# A nanobody against a DUF952 protein

The target was a DUF952 domain-containing protein from Kitasatospora.

Target sequence: MIYHLAPLDDWLHDPGRPYAAASLLTDGFIHCSADEQTVLAVANAFFAEAQGPLMALLIEESLVEPMVKWEAPDGEPPAGATPGILFPHVYGRLNRTAVVGLEKLERGPDGRWATLLPWS

Starting nanobody, numbered sequentially along the chain: QVQLQESGGGVVGPGGSLRLACAFSGRTFSIYKVAWFRQTPGEERDFVAAINWKNGKTSYGDFVEGRFTITRDNAKNTVNLQMNFLKPEDTADYYCAAILGTASVVGEFYWGQGTQVTVSS

In silico complex, binder last:
């Protein structure tokens, strides 16, 4: 299981096509995380002020049609990430059949992203 | 949060030049890349150019064909897009985006309000 953070509206956009994060255009791949601890670390580091629903796409790697490369972090990973973590990168549009679930990120009392809850 | 303001749009004839600027402020430490996109009404945004905020590496959309150059000024928190040999097809709203994250994992995109470029004969 690998995870991709996306605003809900990005996931819902153009549902007849395979999913493309904006980073696919700027970087050539979709950025993912290897576990929930790292998902929360990334959300708190780089989505801290995000408005609207923030989702984790639950991706079954064996169902992903584009190439997936597991790559070491470039410099320090976000604070709170799993030590020694590699980051999976999807080199192409993500077939939606590989997304086996959605979880919604929820903020705790301190305003930080604290949990993932099943959504549907 | 990052605030962005585009400037430099306008009307030019074919073969003309424009220089767009993007100025940003706020939490700039987390910026990974700054990018330009363009959009015509009713269409999806097209990727124009990106620059890695820390190492200055650039990339361009295929339609650019060497005509545009993206540059950064980290001290002034600005990114510029020099657009040469403009064609009518380049007519669009041009948006700047600040991209949080790292090469390993990206986060939120912050978008400006856009600046119109019109290339007309």
């Amino acid at each position: 299981m690998i995870y991709h953070l996306a605003p809900l509206d990005d996931w819902l956009h153009d549902p007849g096509r395979p999913y493309a994060a904006a980073s696919l255009l700027t970087d050539g791949f979709i950025h993912c995380s290897a576990d929930e601890q790292t998902v929360l670390a990334v959300a708190n580091a780089f989505f801290a002020e995000a408005q609207g629903p923030l989702m984790a796409l639950l991706i079954e790697e064996s169902l992903v049609e584009p190439m997936v490369k597991w790559e070491a972090p470039d410099g320090e990973p976000p604070a709170g990430a799993t030590p020694g973590i590699l980051f999976p990168h999807v080199y192409g549009r993500l077939n939606r059949t590989a997304v086996v679930g959605l979880e919604k990120l929820e903020r705790g009392p301190d305003g930080r992203w604290a949990t993932l809850l099943p959504w549907s | 949060q990052v605030q962005l303001q585009e400037s430099g749009g306008g009307v030019v004839g074919p073969g003309g030049s424009l220089r767009l600027a993007c100025a940003f402020s706020g939490r700039t430490f987390s910026i990974y890349k700054v990018a330009w996109f363009r959009q015509t009404p009713g269409e999806e945004r097209d990727f124009v150019a990106a620059i890695n905020w820390k190492n200055g590496k650039t990339s361009y959309g295929d339609f650019v064909e060497g005509r545009f150059t993206i540059t950064r000024d980290n001290a002034k928190n600005t990114v510029n897009l020099q657009m040469n040999f403009l064609k009518p097809e380049d007519t669009a709203d041009y948006y700047c985006a600040a991209i949080l994250g790292t090469a390993s994992v990206v986060g939120e995109f912050y978008w400006g309000q856009g600046t119109q470029v019109t290339v007309s004969s």

All structures, and all verdicts on whether binding rose, fell or held, were computed rather than measured.

1. The first mutant combined S30P in CDR1 with S104V in CDR3. Ser30 had no lasting target contact, while Ser104 hydrogen-bonded to the target's His31, His89 and Asp74 and lay against Pro73 and Phe87. With these swaps, the binder was predicted to bind far worse than the start, which remained the working design. No reliable complex emerged. Branched valine may have crowded a tight site, or proline may have distorted CDR1.

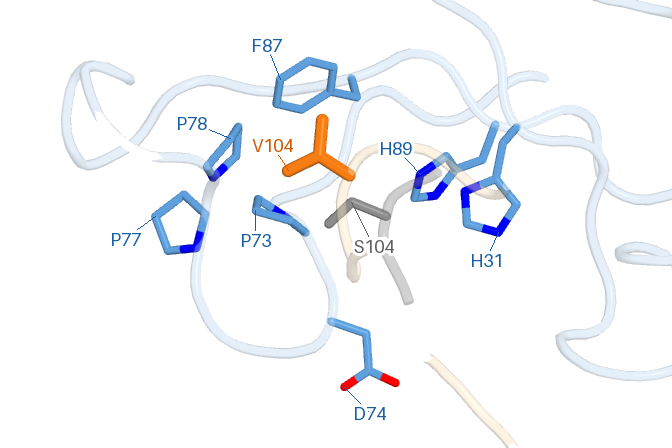
S104V near target His31, Asp74 and His89, with the old side chain gray, the new one orange and target residues blue. Dashes in these pictures mark polar contacts in a single prediction; the description keeps to bonds found in a majority of the models.

2. G107E and F109L both lay in CDR3. Gly107 grazed the target's Phe46 and Phe47, and Phe109 rested on its Ala22. Predicted association was strongly disfavored relative to the working design. The mutant found no dependable placement, perhaps because the loop needed glycine's flexibility or phenylalanine's broad ring.

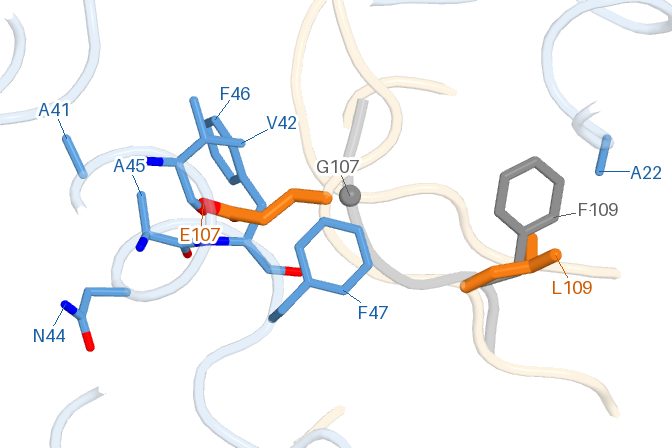
G107E and F109L, laid onto the earlier pose, near target Ala22, Phe46 and Phe47.

3. A103G removed a methyl group from a residue lying against target Asp74, and G107R enlarged the glycine beside target Phe46 and Phe47. The models suggested that binding would be severely compromised. Again no credible complex formed. Replacement of Gly107 was the common thread with the previous mutant, although neither isolated it.

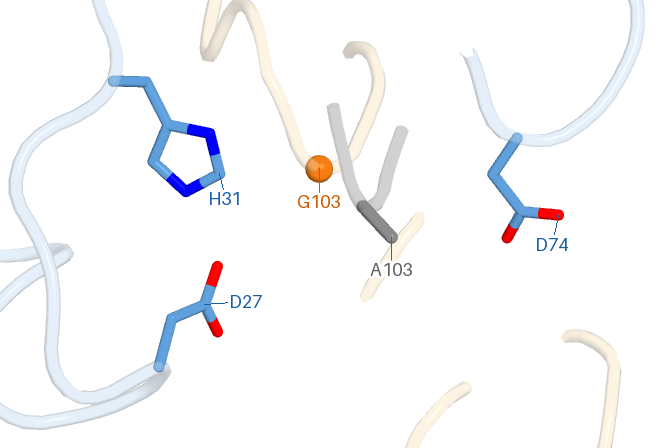
A103G, laid onto the earlier pose, near target Asp27, His31 and Asp74.

4. V105I and E108W altered two CDR3 residues. Val105 sat against target Val42, Phe46 and Phe87 and made a backbone hydrogen bond to His31. Glu108 hydrogen-bonded to the backbones of target Phe46 and Ala50 and touched Phe47. Predicted affinity improved, and this mutant became the working design. Ile105 additionally reached target Pro78, while Trp108 kept the bond to Phe46 and spread onto Pro7 and Gln51. Greater nonpolar coverage plausibly outweighed the lost bonds to His31 and Ala50.

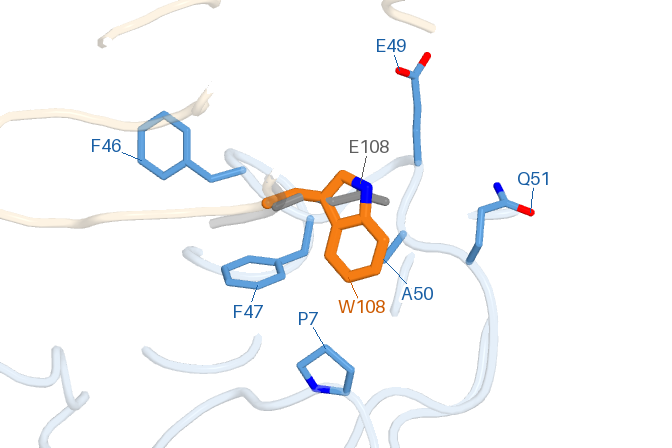
E108W near target Pro7, Phe46, Phe47, Ala50 and Gln51.

5. A103N and S104G changed neighboring residues. Ala103 now only skimmed target Asp27, Phe29 and Asp74, while Ser104 bonded to His31, His89 and Asp74 and touched Pro73. The pair was a predicted winner for binding and was carried forward. Asn103 engaged target Asp74 through both backbone and side chain. Gly104 kept the backbone bonds to the two histidines, and binder Ile105 gained contact with target Pro73. Removing the serine side chain may have let the loop settle closer.

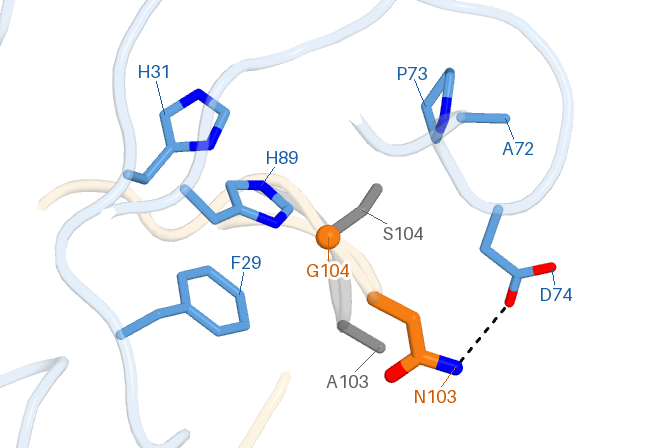
S104G and A103N near target His31, Pro73, Asp74 and His89.

6. S30L replaced the CDR1 serine that lacked a lasting contact, and W108Q replaced the ring lying on target Pro7, Phe47 and Ala50. With both in place, the binder was expected to bind better, and it became the working design. Leu30 just brushed target Ala45 and Phe46. Gln108 gave up Pro7 but kept Phe47, Ala50 and the backbone bond to Phe46. The large ring was apparently dispensable, though these contacts did not clearly explain the gain.

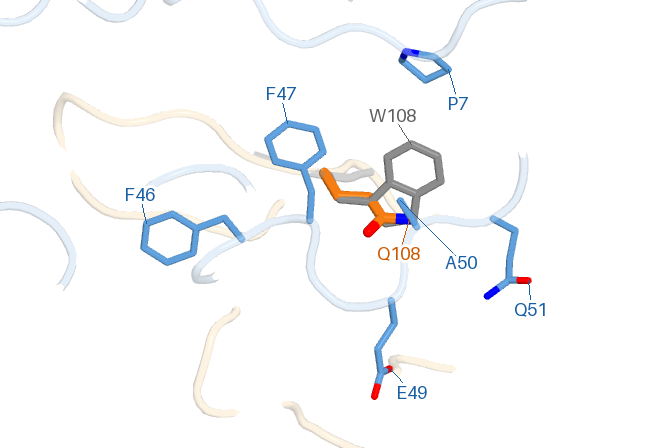
W108Q near target Pro7, Phe46, Phe47 and Ala50.

7. T102N was paired with G104S. Thr102 lightly touched target Phe46 and Asp74, and Gly104 held the two target histidines through its backbone. Modelled association was strongly disfavored, so the working design stood. Asn102 made only marginal contact. Ser104 regained target Pro73 and Asp74, but binder Asn103 lost its backbone bond to Asp74 and binder Ile105 lost Pro73. Serine seemed to compete with its neighbors for the same target residues.

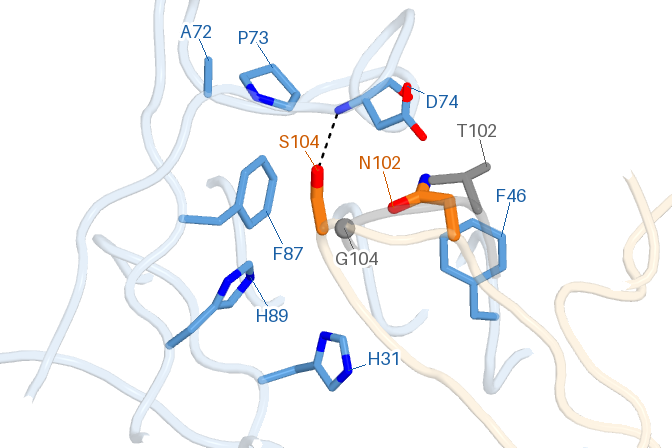
G104S and T102N near target His31, Phe46, Pro73, Asp74 and His89.

8. G104S and Q108W restored two earlier residues, replacing the glycine at target His31 and His89 and the glutamine on target Phe47 and Ala50. Binding was predicted to be compromised. Trp108 recovered target Pro7 and Gln51, yet binder Asn103 and Ile105 lost the same contacts as in the previous mutant. The repetition pointed to Ser104 as the likely cause of that rearrangement.

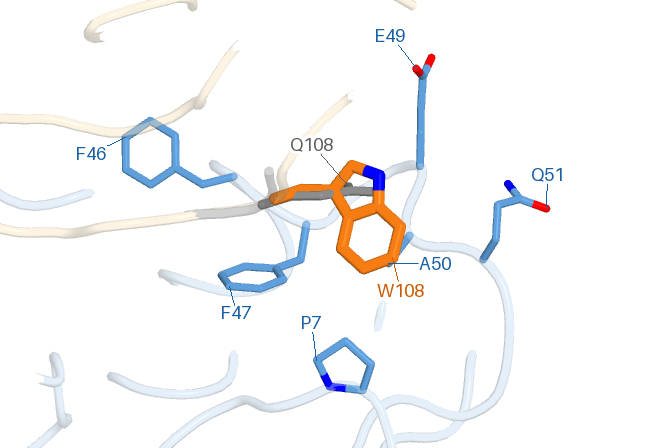
Q108W near target Pro7, Phe47, Ala50 and Gln51.

9. G104D put a charge at the residue bonded to target His31 and His89, and Y110P replaced a tyrosine that grazed target Glu49. Predicted affinity fell sharply, and no trustworthy complex was obtained. Aspartate may have been too large and too close to the target's acidic Asp74, while proline could have strained the base of CDR3.

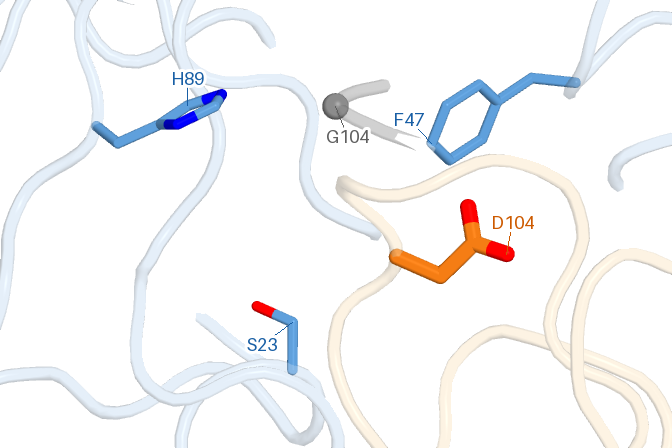
G104D, laid onto the earlier pose, near target Ser23, Phe47 and His89.

10. L30S and T102G trimmed two peripheral residues: Leu30 brushed target Ala45 and Phe46, and Thr102 brushed Phe46 and Asp74. The pair was a predicted loser for binding. Ser30 made no lasting contact. Binder Asn103 traded a hydrogen bond to target Asp74 for contacts with Gly75 and Glu76, and binder Gly104 lost both histidine bonds. The added glycine may have let the loop slip.

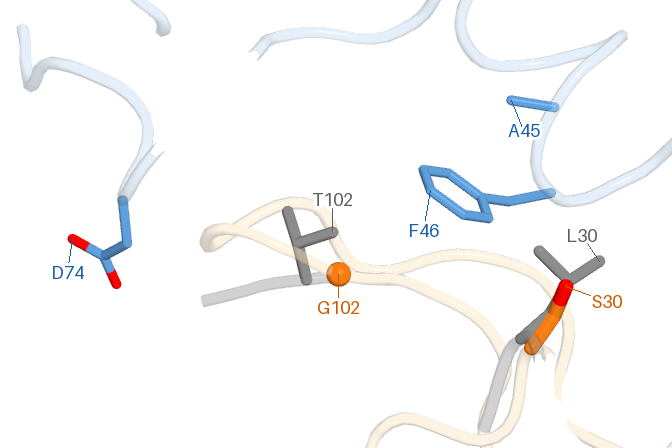
L30S and T102G near target Ala45, Phe46 and Asp74.

11. G104F and G107S gave side chains to the glycine at target His31 and His89 and to the one beside target Phe46 and Phe47. This mutant was expected to bind far worse than the working design. It had no convincing placement. A phenyl ring probably could not fit at 104, and even serine may have disturbed the loop at 107.

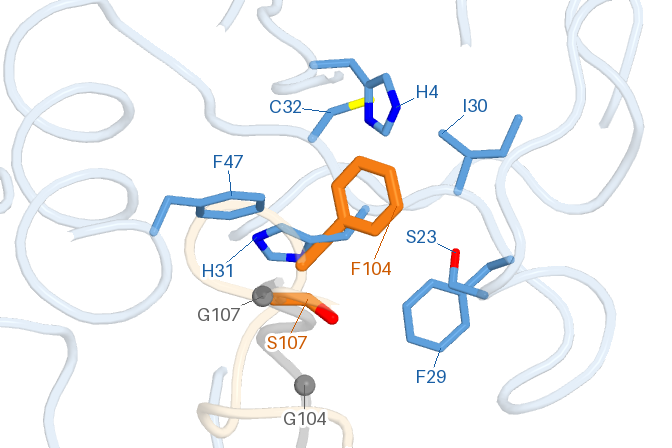
G104F and G107S, laid onto the earlier pose, near target Phe29, His31 and Phe47.

12. I105V came with V106R. Ile105 nestled among target His31, Val42, Phe46, Pro73, Pro78 and Phe87, while Val106 lay against Ser23, Phe29 and His31. Computed association was heavily disfavored, with no reliable binding geometry. Valine at 105 had permitted a complex in the starting design, so the long, charged arginine in a compact site was the likelier disruption.

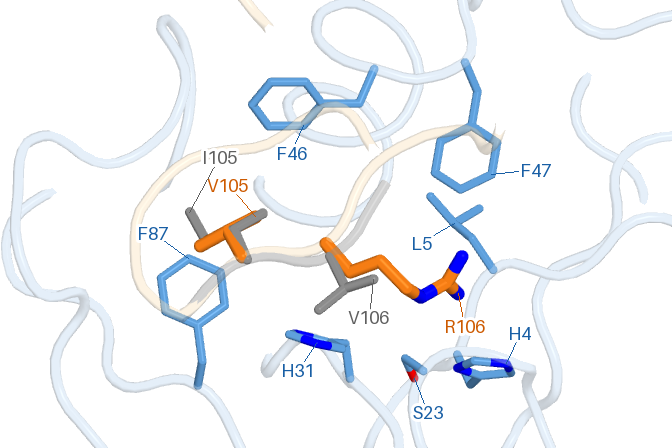
I105V and V106R near target Ser23, His31, Phe46 and Phe87.

13. Y32F removed the CDR1 hydroxyl from a tyrosine hydrogen-bonded to target Asp27, and G101P replaced a CDR3 glycine that skimmed target Phe46. The prediction was that binding would be badly compromised. No dependable complex formed. Phenylalanine could not supply that hydrogen bond, and proline may have forced an unsuitable backbone shape.

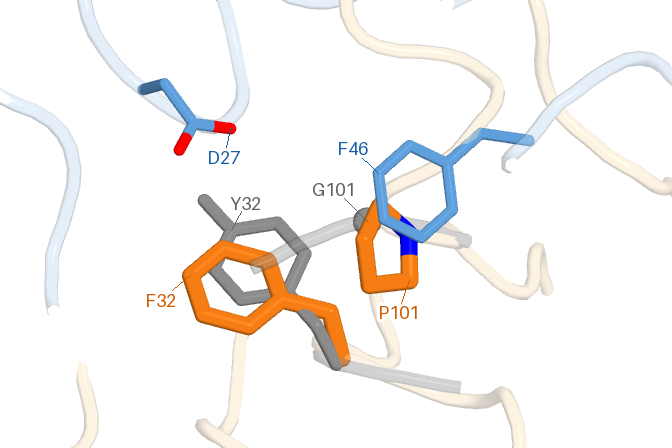
G101P and Y32F, laid onto the earlier pose, near target Asp27 and Phe46.

14. L30S and Y32W changed the leucine beside target Ala45 and Phe46 and the tyrosine bonded to target Asp27. Expected affinity was reduced. Ser30 lost its light contacts, Trp32 only grazed Asp27, and binder Lys33 lost its bond to the backbone of target Thr26. Tryptophan probably could not position a donor as the tyrosine had, although the change at 30 may also have contributed.

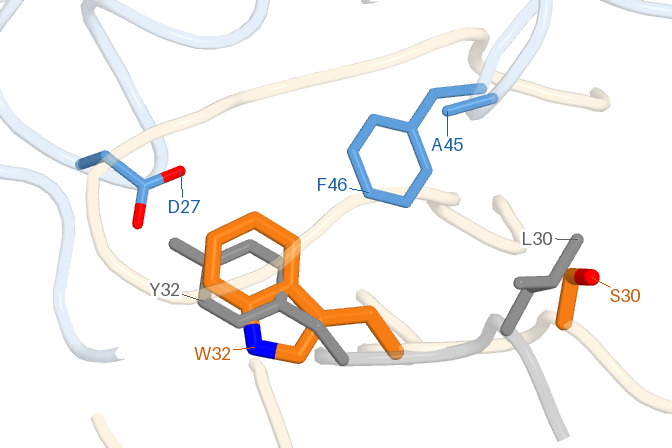
Y32W and L30S near target Asp27, Ala45 and Phe46.

15. N103H and F109N replaced the asparagine holding target Asp74 and the ring covering target Ala22, Ser23 and Thr26. The pair was predicted to lose by a wide margin. His103 kept the backbone bond to Asp74 but not the side-chain bond, and Asn109 scarcely reached Ala22. Weakening both attachments probably loosened CDR3.

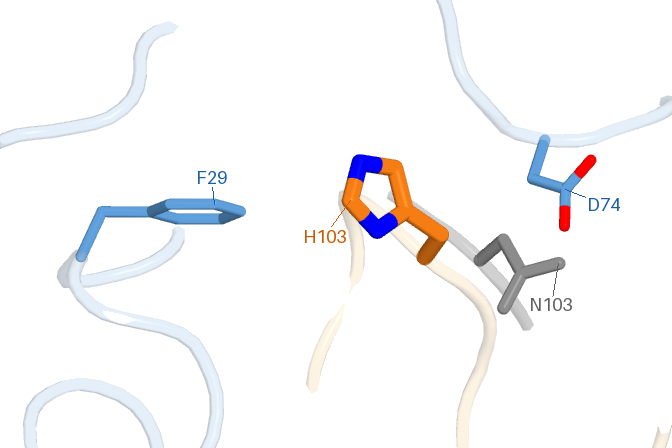
N103H near target Phe29 and Asp74.

16. L100F enlarged a residue resting on target Phe46, and F109E replaced the ring on target Ala22, Ser23 and Thr26. With these swaps, the binder was modelled as binding far worse. Phe100 still lay on Phe46. Glu109 hydrogen-bonded to the Ala22 backbone but lost Ser23 and Thr26 and approached target Asp10. Charge repulsion and reduced packing were the likely costs.

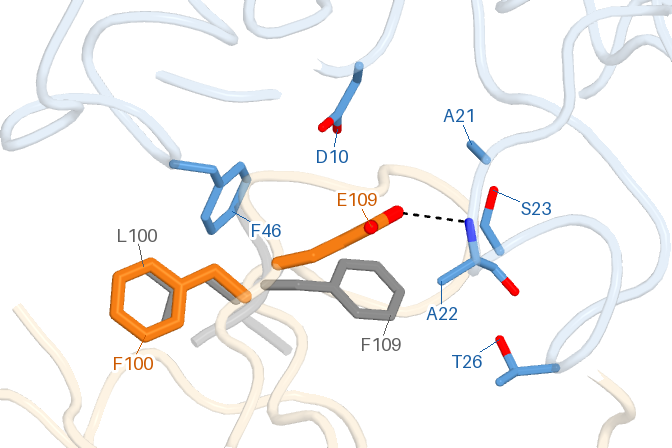
F109E and L100F near target Asp10, Ala22, Thr26 and Phe46.

17. I105V shortened the isoleucine in the target's pocket around Val42, Phe46 and Phe87, and Q108L replaced the glutamine on target Phe47 and Ala50. Predicted association was strongly disfavored relative to the working design. Leu108 preserved the glutamine's contacts, whereas Val105 lost target His31, Pro73 and Pro78. An underfilled pocket was the most visible explanation, though the swaps were not separated.

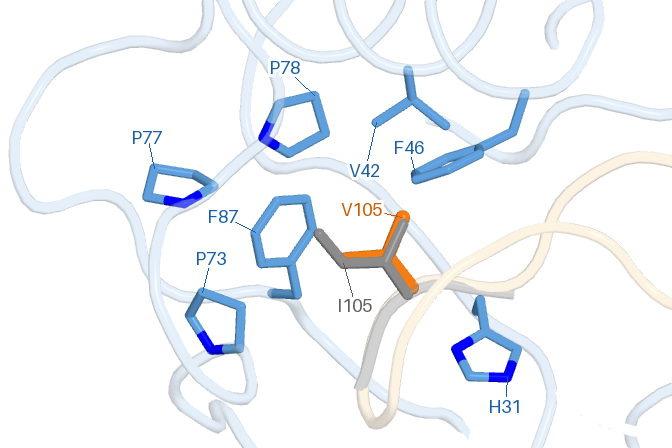
I105V near target His31, Val42, Phe46, Pro73, Pro78 and Phe87.

The best design overall was mutant 6, carrying S30L, A103N, S104G, V105I and E108Q relative to the start. It formed a confidently modelled interface and was predicted to bind far better than the starting nanobody.

Final sequence: QVQLQESGGGVVGPGGSLRLACAFSGRTFLIYKVAWFRQTPGEERDFVAAINWKNGKTSYGDFVEGRFTITRDNAKNTVNLQMNFLKPEDTADYYCAAILGTNGIVGQFYWGQGTQVTVSS

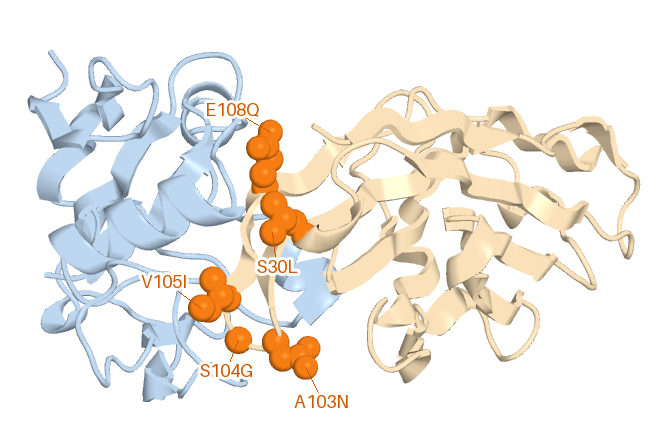
The final complex, with the target pale blue, the binder pale orange and side chains that differ from the start as orange spheres.

Because swaps always came in pairs, preferences at single positions remained inferences. The predictions favored an interface carried mainly by CDR3. Binder position 103 suited asparagine, bonding to target Asp74, and 104 suited glycine, presenting its backbone to target His31 and His89. Isoleucine at 105 filled the largely nonpolar pocket around target Phe46 and Phe87, compact Val106 fitted against target Phe29, and aromatic Phe109 covered target Ala22, Ser23 and Thr26. Position 108 bonded to target Phe46 through its backbone and accepted several side chains, with glutamine in the best design.

Outside CDR3, the predictions favored keeping binder Tyr32 and Lys33 as hydrogen-bond and salt-bridge partners for target Asp27, with leucine tentatively preferred at 30. Framework Phe37 and Phe47, never varied, covered target Leu25 and Thr26. The models argued against side chains at binder positions 104 and 107, shortening Ile105, arginine at 106, giving up the ring at 109, and proline at 30, 101 or 110.